Engineer: The surface in question is one face of ThiS, the thiamine biosynthesis protein from Bacillaceae, a small sulfur carrier. It is mostly strand, with loops at its edges, and the binder is a nanobody. The two chains are below, each numbered straight through from its first residue, so the nanobody numbers follow no antibody scheme.

Target, ThiS: MKLKINGDVVQVPDALKSVKELLEHLKLNDQIIIAEVNEEIIQNEKQNNTQIKENDKIELVRFVGGG

Starting nanobody: EVQLQASGGGLVQPGGSLRLSCAASGITVSTNAMSWYRQAPGKQREVVATITRSGNTIYQDSVEGRFTISRDMAKNTVYLQMNSLKPEDTAVYFCNANKYYRGFKDYWGQGTQVTVSS

Folding the sequences together gives this model.
Amino acid sequence: MKLKINGDVVQVPDALKSVKELLEHLKLNDQIIIAEVNEEIIQNEKQNNTQIKENDKIELVRFVGGG
Amino acid sequence: EVQLQASGGGLVQPGGSLRLSCAASGITVSTNAMSWYRQAPGKQREVVATITRSGNTIYQDSVEGRFTISRDMAKNTVYLQMNSLKPEDTAVYFCNANKYYRGFKDYWGQGTQVTVSS
């Protein structure tokens, strides 16, 4: 499936279902990441339950110093 | 080359206000997440406020309701309005740009000192 991540179109496996799985795929699971899906900030505790789909607009922000 | 220049710090009384500015060049404030961090003596640098590319804002709990991050796209500048300042807000404040392109890249400005004291 195609996602728009931080303004760029990125191809990811269709098997990815959640924001947490996307972060693991991108190897960001050991960092403090704030995610927006379609301009809505996703609470960290909801990342595992927030689904992603074709053409979703995703913004990832990493915070330095916490990981 | 990316440059971020933070300014506007100073000495202020408790309850007072300051406005910090971060003038950016080589990077656009509207196409990157922009943050303010602070570092108090003997402590780790911590994020205080962030404005995302879409314009959403995120604050550390201890400053929410008192600090406001904003940006002026025409001036390519990010601001931190700090109201109701407390001695615990005393720190060096840093401007940060966070860019994701095949990985994260962070750009840092020089710090500006904020001191809150009677």

What does the binder cover?

Analyst: First, a caution: every structure and every outcome here is a computer prediction, and no assay stands behind any of them. In the model, the target offers three kinds of surface. There is a greasy patch of L28, I33, L60 and V61, with I34, I41 and F63 nearby. There is an acidic stretch of E36, E39 and E59. And there is R62, a lone positive charge beside the greasy patch.

The nanobody's CDR2 covers the acidic stretch: T52, S54 and N56 hydrogen-bond to E36, R53 lies against N6 and E59, and I58 rests on I34 and I41. In CDR3, F104 fills the greasy patch, D106 pairs with R62, N98 hydrogen-bonds to R62's backbone, and Y100 sits on I5 and N6. Framework residues Y37, V47 and W108 reach F63 and V64.

Engineer: Trial 1 is T31→N/N32→Y/K105→L. The first two are in CDR1 and touch nothing on the target; K105, in CDR3, only grazes R62. What happens?

Analyst: The prediction hardly separates it from the parent sequence, which stays as it is. None of the three new side chains finds a lasting contact. The binder's Y100 does shift from N6 toward L26, L28 and L60, but that brings no clear gain. Little was at stake at these positions, so a near tie is unsurprising.

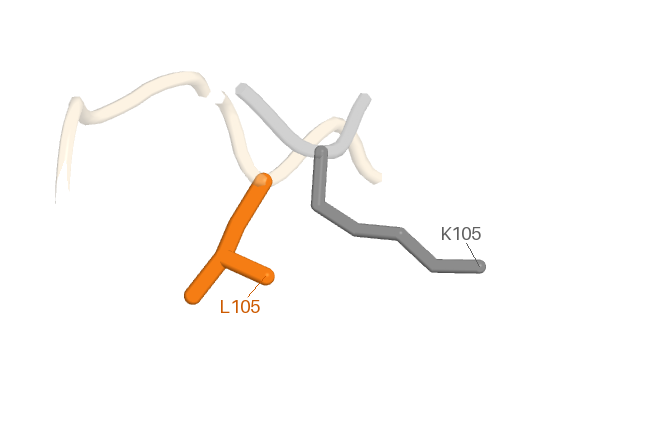
Trial 1, K105→L in close-up, with the old side chain gray, the new one orange and target residues blue; none of the target is close enough to be drawn. Dashes in these pictures mark polar contacts in a single prediction; the discussion ignores those that don't recur across predictions.

Engineer: Trial 2 is a single change, N98→Q in CDR3. N98 hydrogen-bonds to the backbone of R62. Does one extra carbon matter?

Analyst: By the model, it does: the variant is more likely to bind, and Q98 is carried forward into the parent sequence. The hydrogen bond to R62's backbone survives, and the longer side chain now also lies against R62 itself. The likely reason is that added contact, gained without giving up the polar one. As nothing else changed, the credit belongs to Q98.

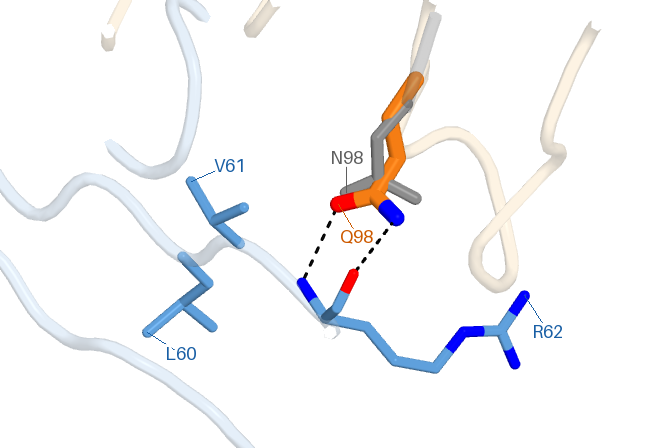
Trial 2, N98→Q, with L60, V61 and R62 of the target.

Engineer: Trial 3 is R53→H/F104→Q. In the new parent, R53 hydrogen-bonds to N6's backbone and forms a salt bridge with E59, while F104 covers L28, I33, L60, V61 and R62.

Analyst: This one comes out far behind in the prediction, so the parent sequence stands. H53 keeps only a hydrogen bond from its own backbone to E59, Q104 just brushes D8, and the whole binder shifts on the target. A polar glutamine probably suits a greasy patch poorly, though the two changes can't be told apart here.

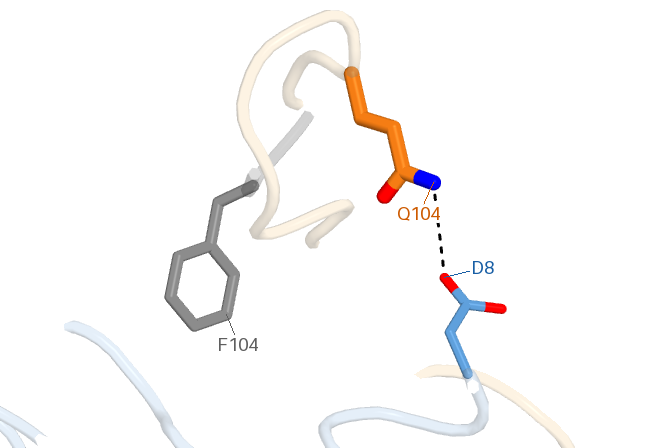
Trial 3, F104→Q, with the old binder laid onto the new pose and D8 of the target drawn.

Engineer: Trial 4 is Q98→N/K105→R/D106→F. Q98 has the contacts we just saw, K105 touches nothing, and D106 holds the salt bridge to R62.

Analyst: Less likely to bind, by the model, and not kept. N98 keeps the backbone hydrogen bond but no longer lies on R62. F106 rests on R62 and V64, and R105 is as idle as the lysine was. Swapping an acid for a neutral ring gives up the charge pair with R62, which may be part of the loss, alongside the shorter residue at 98.

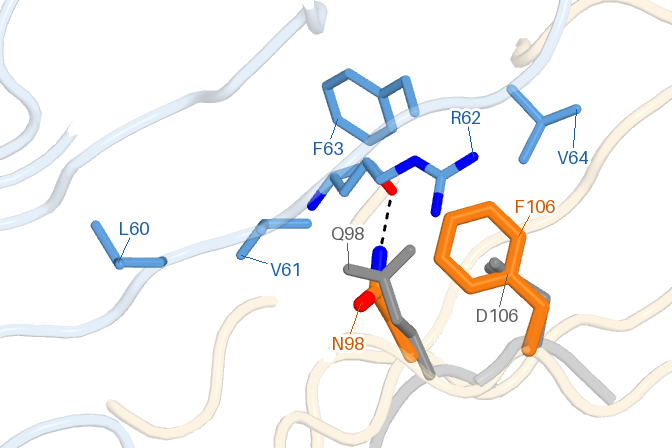
Trial 4, Q98→N and D106→F, with L60, V61, R62, F63 and V64 of the target.

Engineer: Trial 5 is R53→K/Y100→G/F104→Y. R53 and F104 are as before, and Y100 sits on N6. Lysine keeps the charge and tyrosine keeps the ring, so is this gentler?

Analyst: It still falls behind the parent sequence, which is unchanged. K53 keeps only a backbone hydrogen bond to E59, G100 has almost nothing to offer N6, and Y104 touches R62 alone. Q98 and Y101 pick up new contacts with V61 and I5, evidently not enough to compensate. Tyrosine's added hydroxyl may be unwelcome in so greasy a place, but three changes share the blame.

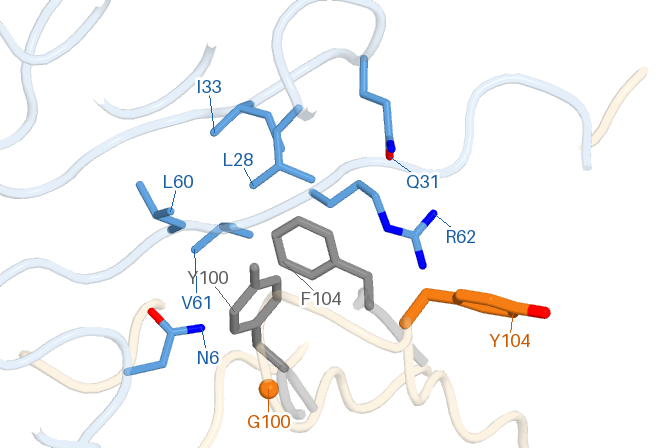
Trial 5, Y100→G and F104→Y, with N6, L28, Q31, I33, L60, V61 and R62 of the target.

Engineer: Trial 6 moves to the acidic stretch with S54→H/N56→L, both in CDR2. S54 hydrogen-bonds to E36 and lies on E39; N56 hydrogen-bonds to E36 and to E39's backbone, and also touches I41.

Analyst: The model puts it far behind, and the parent sequence stays. H54 turns to E59, and L56 still covers E36 and I41, but every one of those hydrogen bonds is gone. Leucine cannot form them with its side chain, which probably costs a good deal beside glutamates. The pair was tested together, so the split between them is unknown.

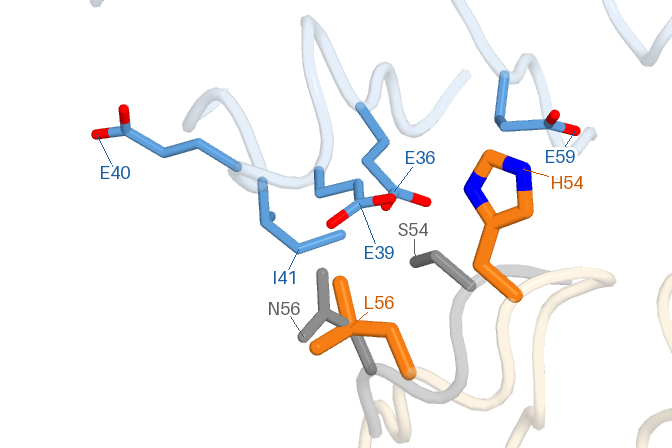
Trial 6, S54→H and N56→L, with E36, E39, E40, I41 and E59 of the target.

Engineer: Trial 7 is T52→V/R53→Y. T52 hydrogen-bonds to E36, and R53 still has its salt bridge with E59 and its hold on N6's backbone.

Analyst: It comes out behind in the prediction and is dropped. V52 now rests on E59, and Y53 lies over K57 and E59, with a backbone hydrogen bond to E59. So there is still plenty of contact, but it is a different kind: valine can't hydrogen-bond to E36, and tyrosine has no positive charge for E59. Either loss could explain the result.

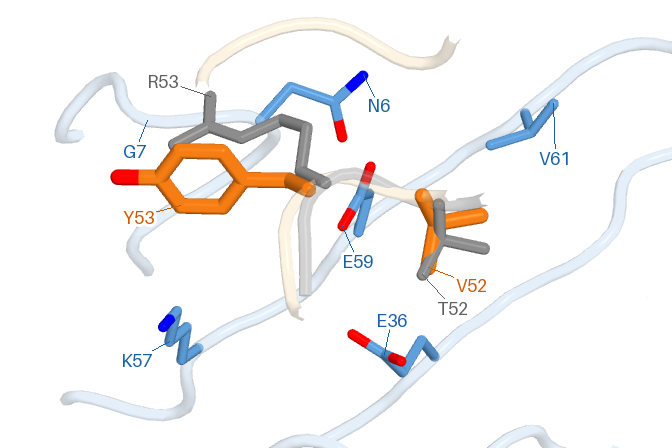
Trial 7, T52→V and R53→Y, with N6, G7, E36, K57, E59 and V61 of the target.

Engineer: Trial 8 is T31→N/Q98→N/K105→E. Only Q98 has contacts to lose, and E105 would put an acid near R62.

Analyst: The acid doesn't rescue it: the variant is less likely to bind, by the model, and the parent sequence holds. E105 merely grazes R62, N31 touches nothing, and N98 again loses its contact with R62's side chain. R53 also lets go of N6's backbone. The shorter side chain at 98 is a plausible cause, in keeping with trial 2.

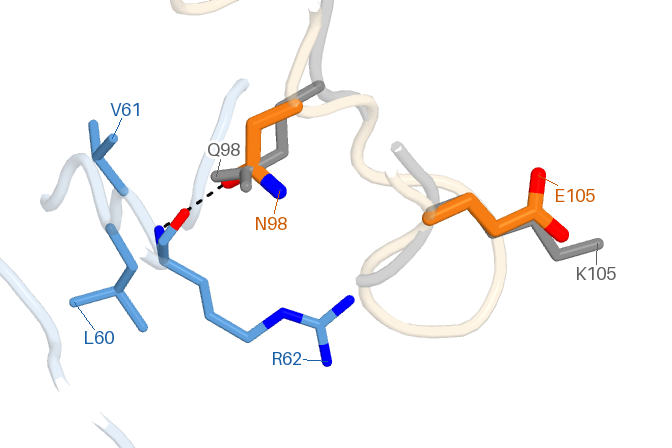
Trial 8, Q98→N and K105→E, with L60, V61 and R62 of the target.

Engineer: Trial 9 is R53→I/S54→N. That removes the charge facing E59 but leaves a polar residue at 54, where serine reaches E36 and E39.

Analyst: Behind the parent sequence again, so nothing carries forward. N54 does well on paper, keeping E36 and E39 and adding hydrogen bonds to E59. I53 rests on E59 but has lost the salt bridge and the tie to N6's backbone. An uncharged, greasy side chain is a poor match for a glutamate, which may outweigh what N54 gains.

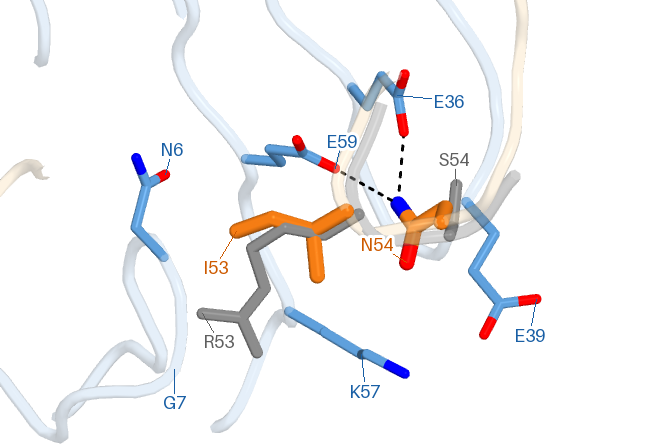
Trial 9, R53→I and S54→N, with N6, G7, E36, E39, K57 and E59 of the target.

Engineer: Trial 10 is I58→M/F104→H/D106→G. I58 covers I34 and I41, F104 the greasy patch, and D106 pairs with R62.

Analyst: The prediction places it behind, and it is set aside. M58 keeps both isoleucines, so the visible losses are in CDR3. H104 has just a backbone hydrogen bond to R62, and G106 has no side chain to pair with it. Losing the greasy ring and the acid together is the likely trouble, though the trial can't weigh one against the other.

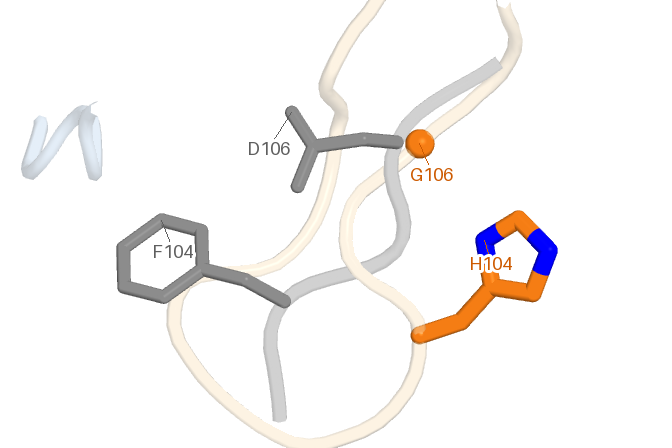
Trial 10, F104→H and D106→G, with the old binder laid onto the new pose and no target residue close enough to be drawn.

Engineer: Trial 11 is T52→Y/R102→G. T52 has its hydrogen bond to E36, while R102, in CDR3, touches nothing. Valine at 52 was in a losing pair, so what does a large polar ring do?

Analyst: It comes out ahead, and both changes join the parent sequence. Y52 gives up the hydrogen bond to E36 but makes one to I34's backbone, and spreads over E36, I41, E59 and V61. A broad ring with a polar end suits this mixed spot, which is a likely reason. G102 makes no contact, so its share, if any, is unknown.

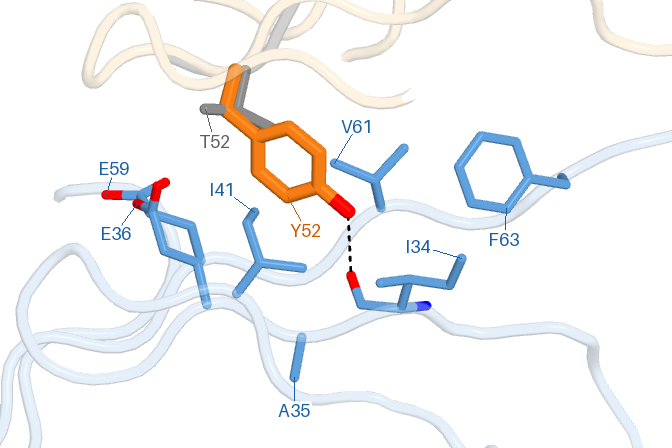
Trial 11, T52→Y, with I34, A35, E36, I41, E59, V61 and F63 of the target.

Engineer: Trial 12 is Y52→T/I58→L, putting threonine back. I58 now touches I34, I41 and F63.

Analyst: Less likely to bind than the parent sequence, by the model, so Y52 and I58 stay. T52 returns to E36 alone, and L58 keeps I34 and I41 but loses F63. R53 gains a contact with N6 that doesn't make up the difference. The smaller side chain at 52 covers less of the target, which fits trial 11, but L58 may contribute.

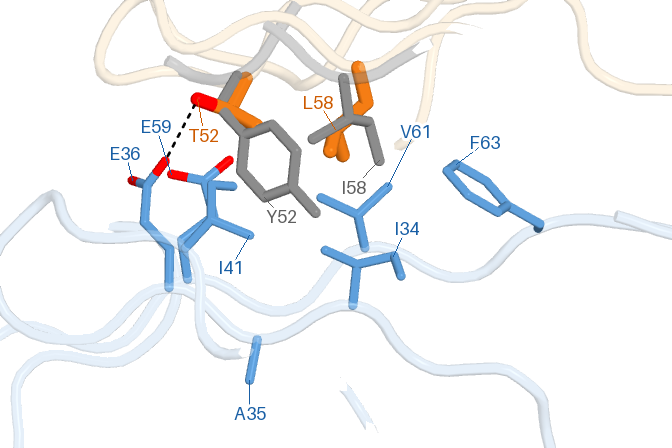
Trial 12, Y52→T and I58→L, with I34, A35, E36, I41, E59, V61 and F63 of the target.

Engineer: Trial 13 is T28→S/Y100→R/Y101→S. T28, in CDR1, touches nothing; Y100 lies on I5, N6 and L28; Y101 only skims D8. That trades two rings for an arginine and a serine.

Analyst: The model favors the trade: the variant is more likely to bind, and all three changes are carried forward. R100 lies along N6 and L60, S101 still just skims D8, and S28 is idle. The contact list is no longer than before, so it doesn't explain the gain, and this trial can't say which change earned it.

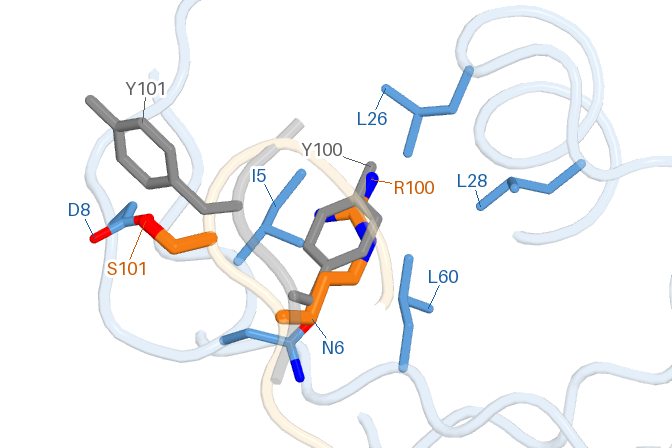
Trial 13, Y100→R and Y101→S, with I5, N6, D8, L26, L28 and L60 of the target.

Engineer: Trial 14 is Y52→A/I58→Y/S101→G. Y52 spans E36, I41 and V61 and holds I34's backbone, I58 sits among I34, I41 and F63, and S101 does very little.

Analyst: Far behind, in the prediction, and the parent sequence is kept. A52 is left with faint contacts. Y58 gains a hydrogen bond to E36 but loses F63, and G101 makes only slight contact. S54 also leaves E39, and R100 leaves L60. Alanine is too small to replace the tyrosine, probably a large part of the drop, though the others may add to it.

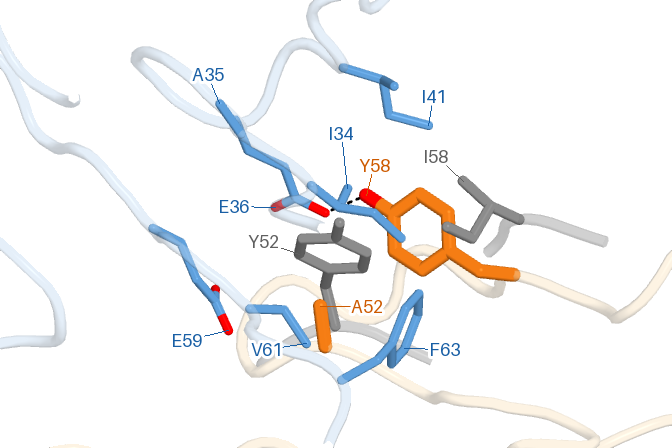
Trial 14, Y52→A and I58→Y, with I34, A35, E36, I41, E59, V61 and F63 of the target.

Engineer: Trial 15 is R100→K alone. The arginine lies on N6 and L60, and the charge is kept.

Analyst: Even so, it is less likely to bind, by the model, and R100 remains. K100 touches the same two residues, so the contacts don't explain the result. What can be said is that positive charge alone doesn't account for arginine's advantage here.

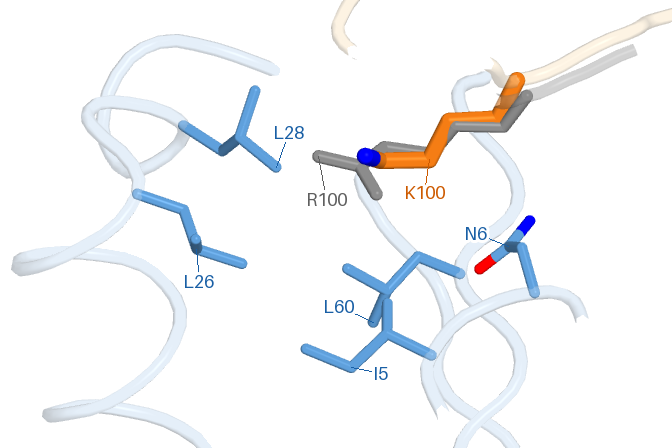
Trial 15, R100→K, with I5, N6, L26, L28 and L60 of the target.

Engineer: Trial 16 is S101→Y alone, restoring the original tyrosine beside R100. The serine only skims D8.

Analyst: The variant drops behind the parent sequence, so S101 stays. Y101 finds no lasting contact, and R100 loses L60. The bulkier neighbor may disturb the arginine. Since this is a single change, it does show that serine at 101 is favored alongside R100.

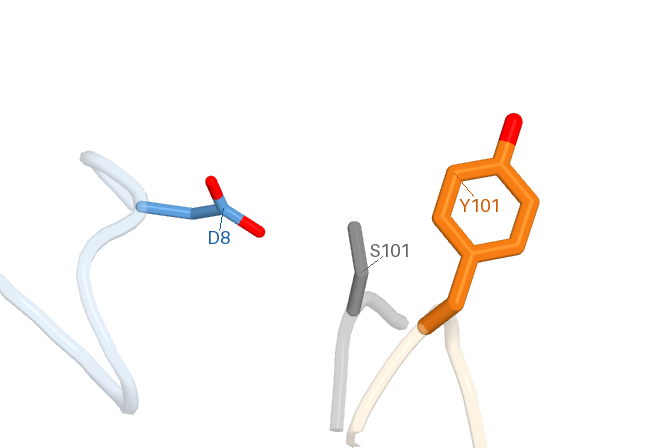
Trial 16, S101→Y, with D8 of the target.

Engineer: Trial 17 is Y52→T/Q98→N, which reverses two earlier changes at once. Y52 and Q98 have the contacts already described.

Analyst: The model counts this as a large step back, and neither is kept. T52 has only its hydrogen bond to E36, and N98 only the one to R62's backbone. I58 also loses F63, and R100 loses L60. Two smaller side chains covering less of the target is the likely reason.

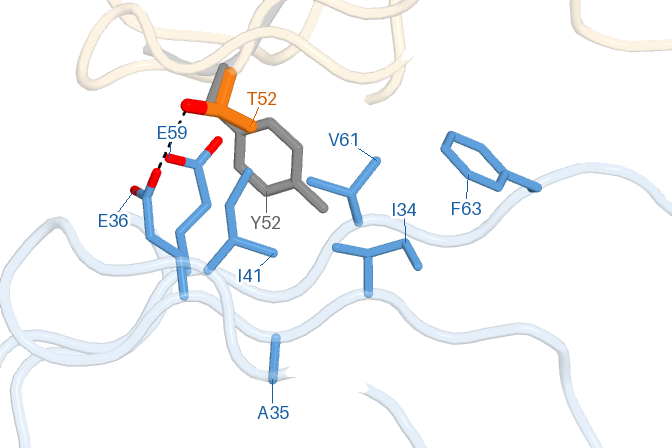
Trial 17, Y52→T, with I34, A35, E36, I41, E59, V61 and F63 of the target.

Engineer: Trial 18 is T31→N/K105→I. Neither old residue touches the target.

Analyst: Nor does either new one, and the prediction is about level with the parent sequence, which stays. With no contact made or lost, there is little for the model to tell apart.

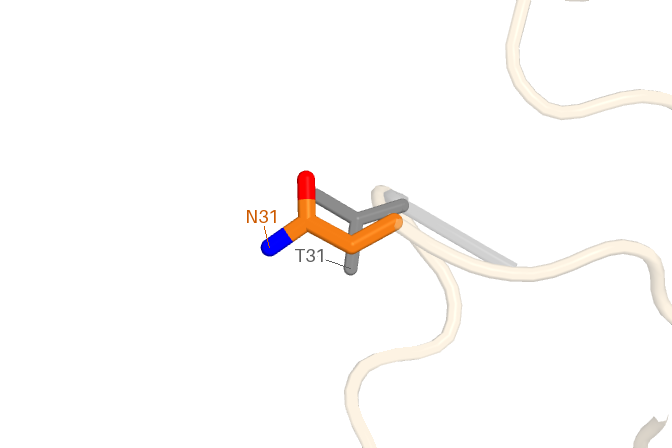
Trial 18, T31→N, with no target residue close enough to be drawn.

Engineer: Trial 19 is S54→N/N56→D. S54 holds E36 and E39; N56 holds E36 and E39's backbone, and touches I41. Asparagine to aspartate is nearly the same shape.

Analyst: Similar shape, but it comes out far behind, and the parent sequence stands. The model no longer settles on a reliable placement for the binder, so there are no new contacts to read. A negative charge at 56, facing E36 and E39, would be expected to repel them, and that is the likeliest reason, though N54 changed too.

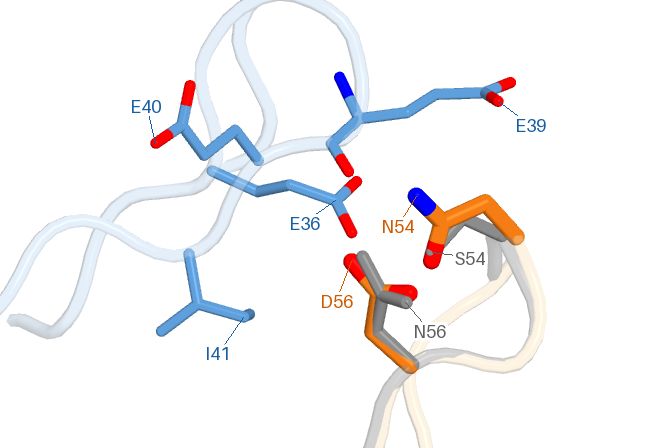
Trial 19, S54→N and N56→D, with the variant laid onto the earlier design's pose and E36, E39, E40 and I41 of the target drawn.

Engineer: So which sequence is the best overall?

Analyst: The parent sequence as trial 13 left it. It differs from the start by T28→S, T52→Y, N98→Q, Y100→R, Y101→S and R102→G, and is predicted to be far more likely to bind than the starting nanobody.

Final nanobody: EVQLQASGGGLVQPGGSLRLSCAASGISVSTNAMSWYRQAPGKQREVVATIYRSGNTIYQDSVEGRFTISRDMAKNTVYLQMNSLKPEDTAVYFCNAQKRSGGFKDYWGQGTQVTVSS

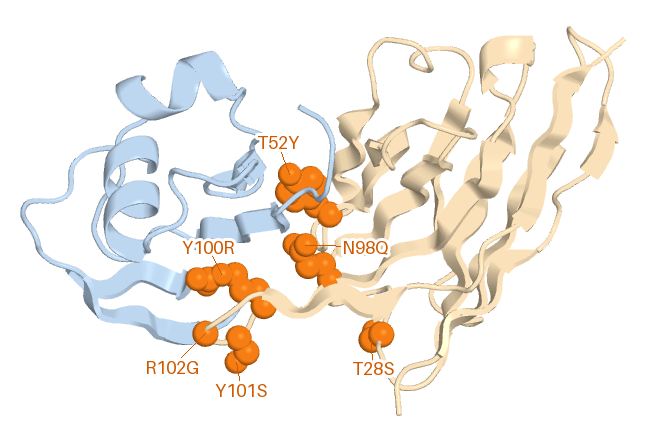
The whole final complex, with the target pale blue, the binder pale orange and the side chains that differ from the start shown as orange spheres.

Engineer: What does this target want from a binder?

Analyst: Going by what the predictions favor, the greasy patch of L28, I33, L60 and V61 wants a plain aromatic ring, F104. Glutamine, tyrosine and histidine there all sat in losing variants, always with other changes. Beside it, R62 wants an acid, D106, and a side chain at 98 long enough to lie against it while holding its backbone. Glutamine beat asparagine there in a direct test.

The acidic stretch wants polar, uncharged side chains at 54 and 56: S54 and N56 reach E36 and E39. Avoid leucine or an acid at 56, with the caution that position 54 changed each time too. R53 suits E59, and histidine, lysine, tyrosine and isoleucine all lost in its place, again in company. Position 52 favors a broad ring with a polar end, since threonine, valine and alanine trailed in mixed variants.

I58 fits among I34, I41 and F63, and no substitute helped. At 100, arginine is favored over lysine, and at 101, small serine over tyrosine, both from single changes. Positions 31 and 105 touch little, so they are poor places to look for gains. The framework contacts from Y37, V47 and W108 were never varied, so their worth remains untested.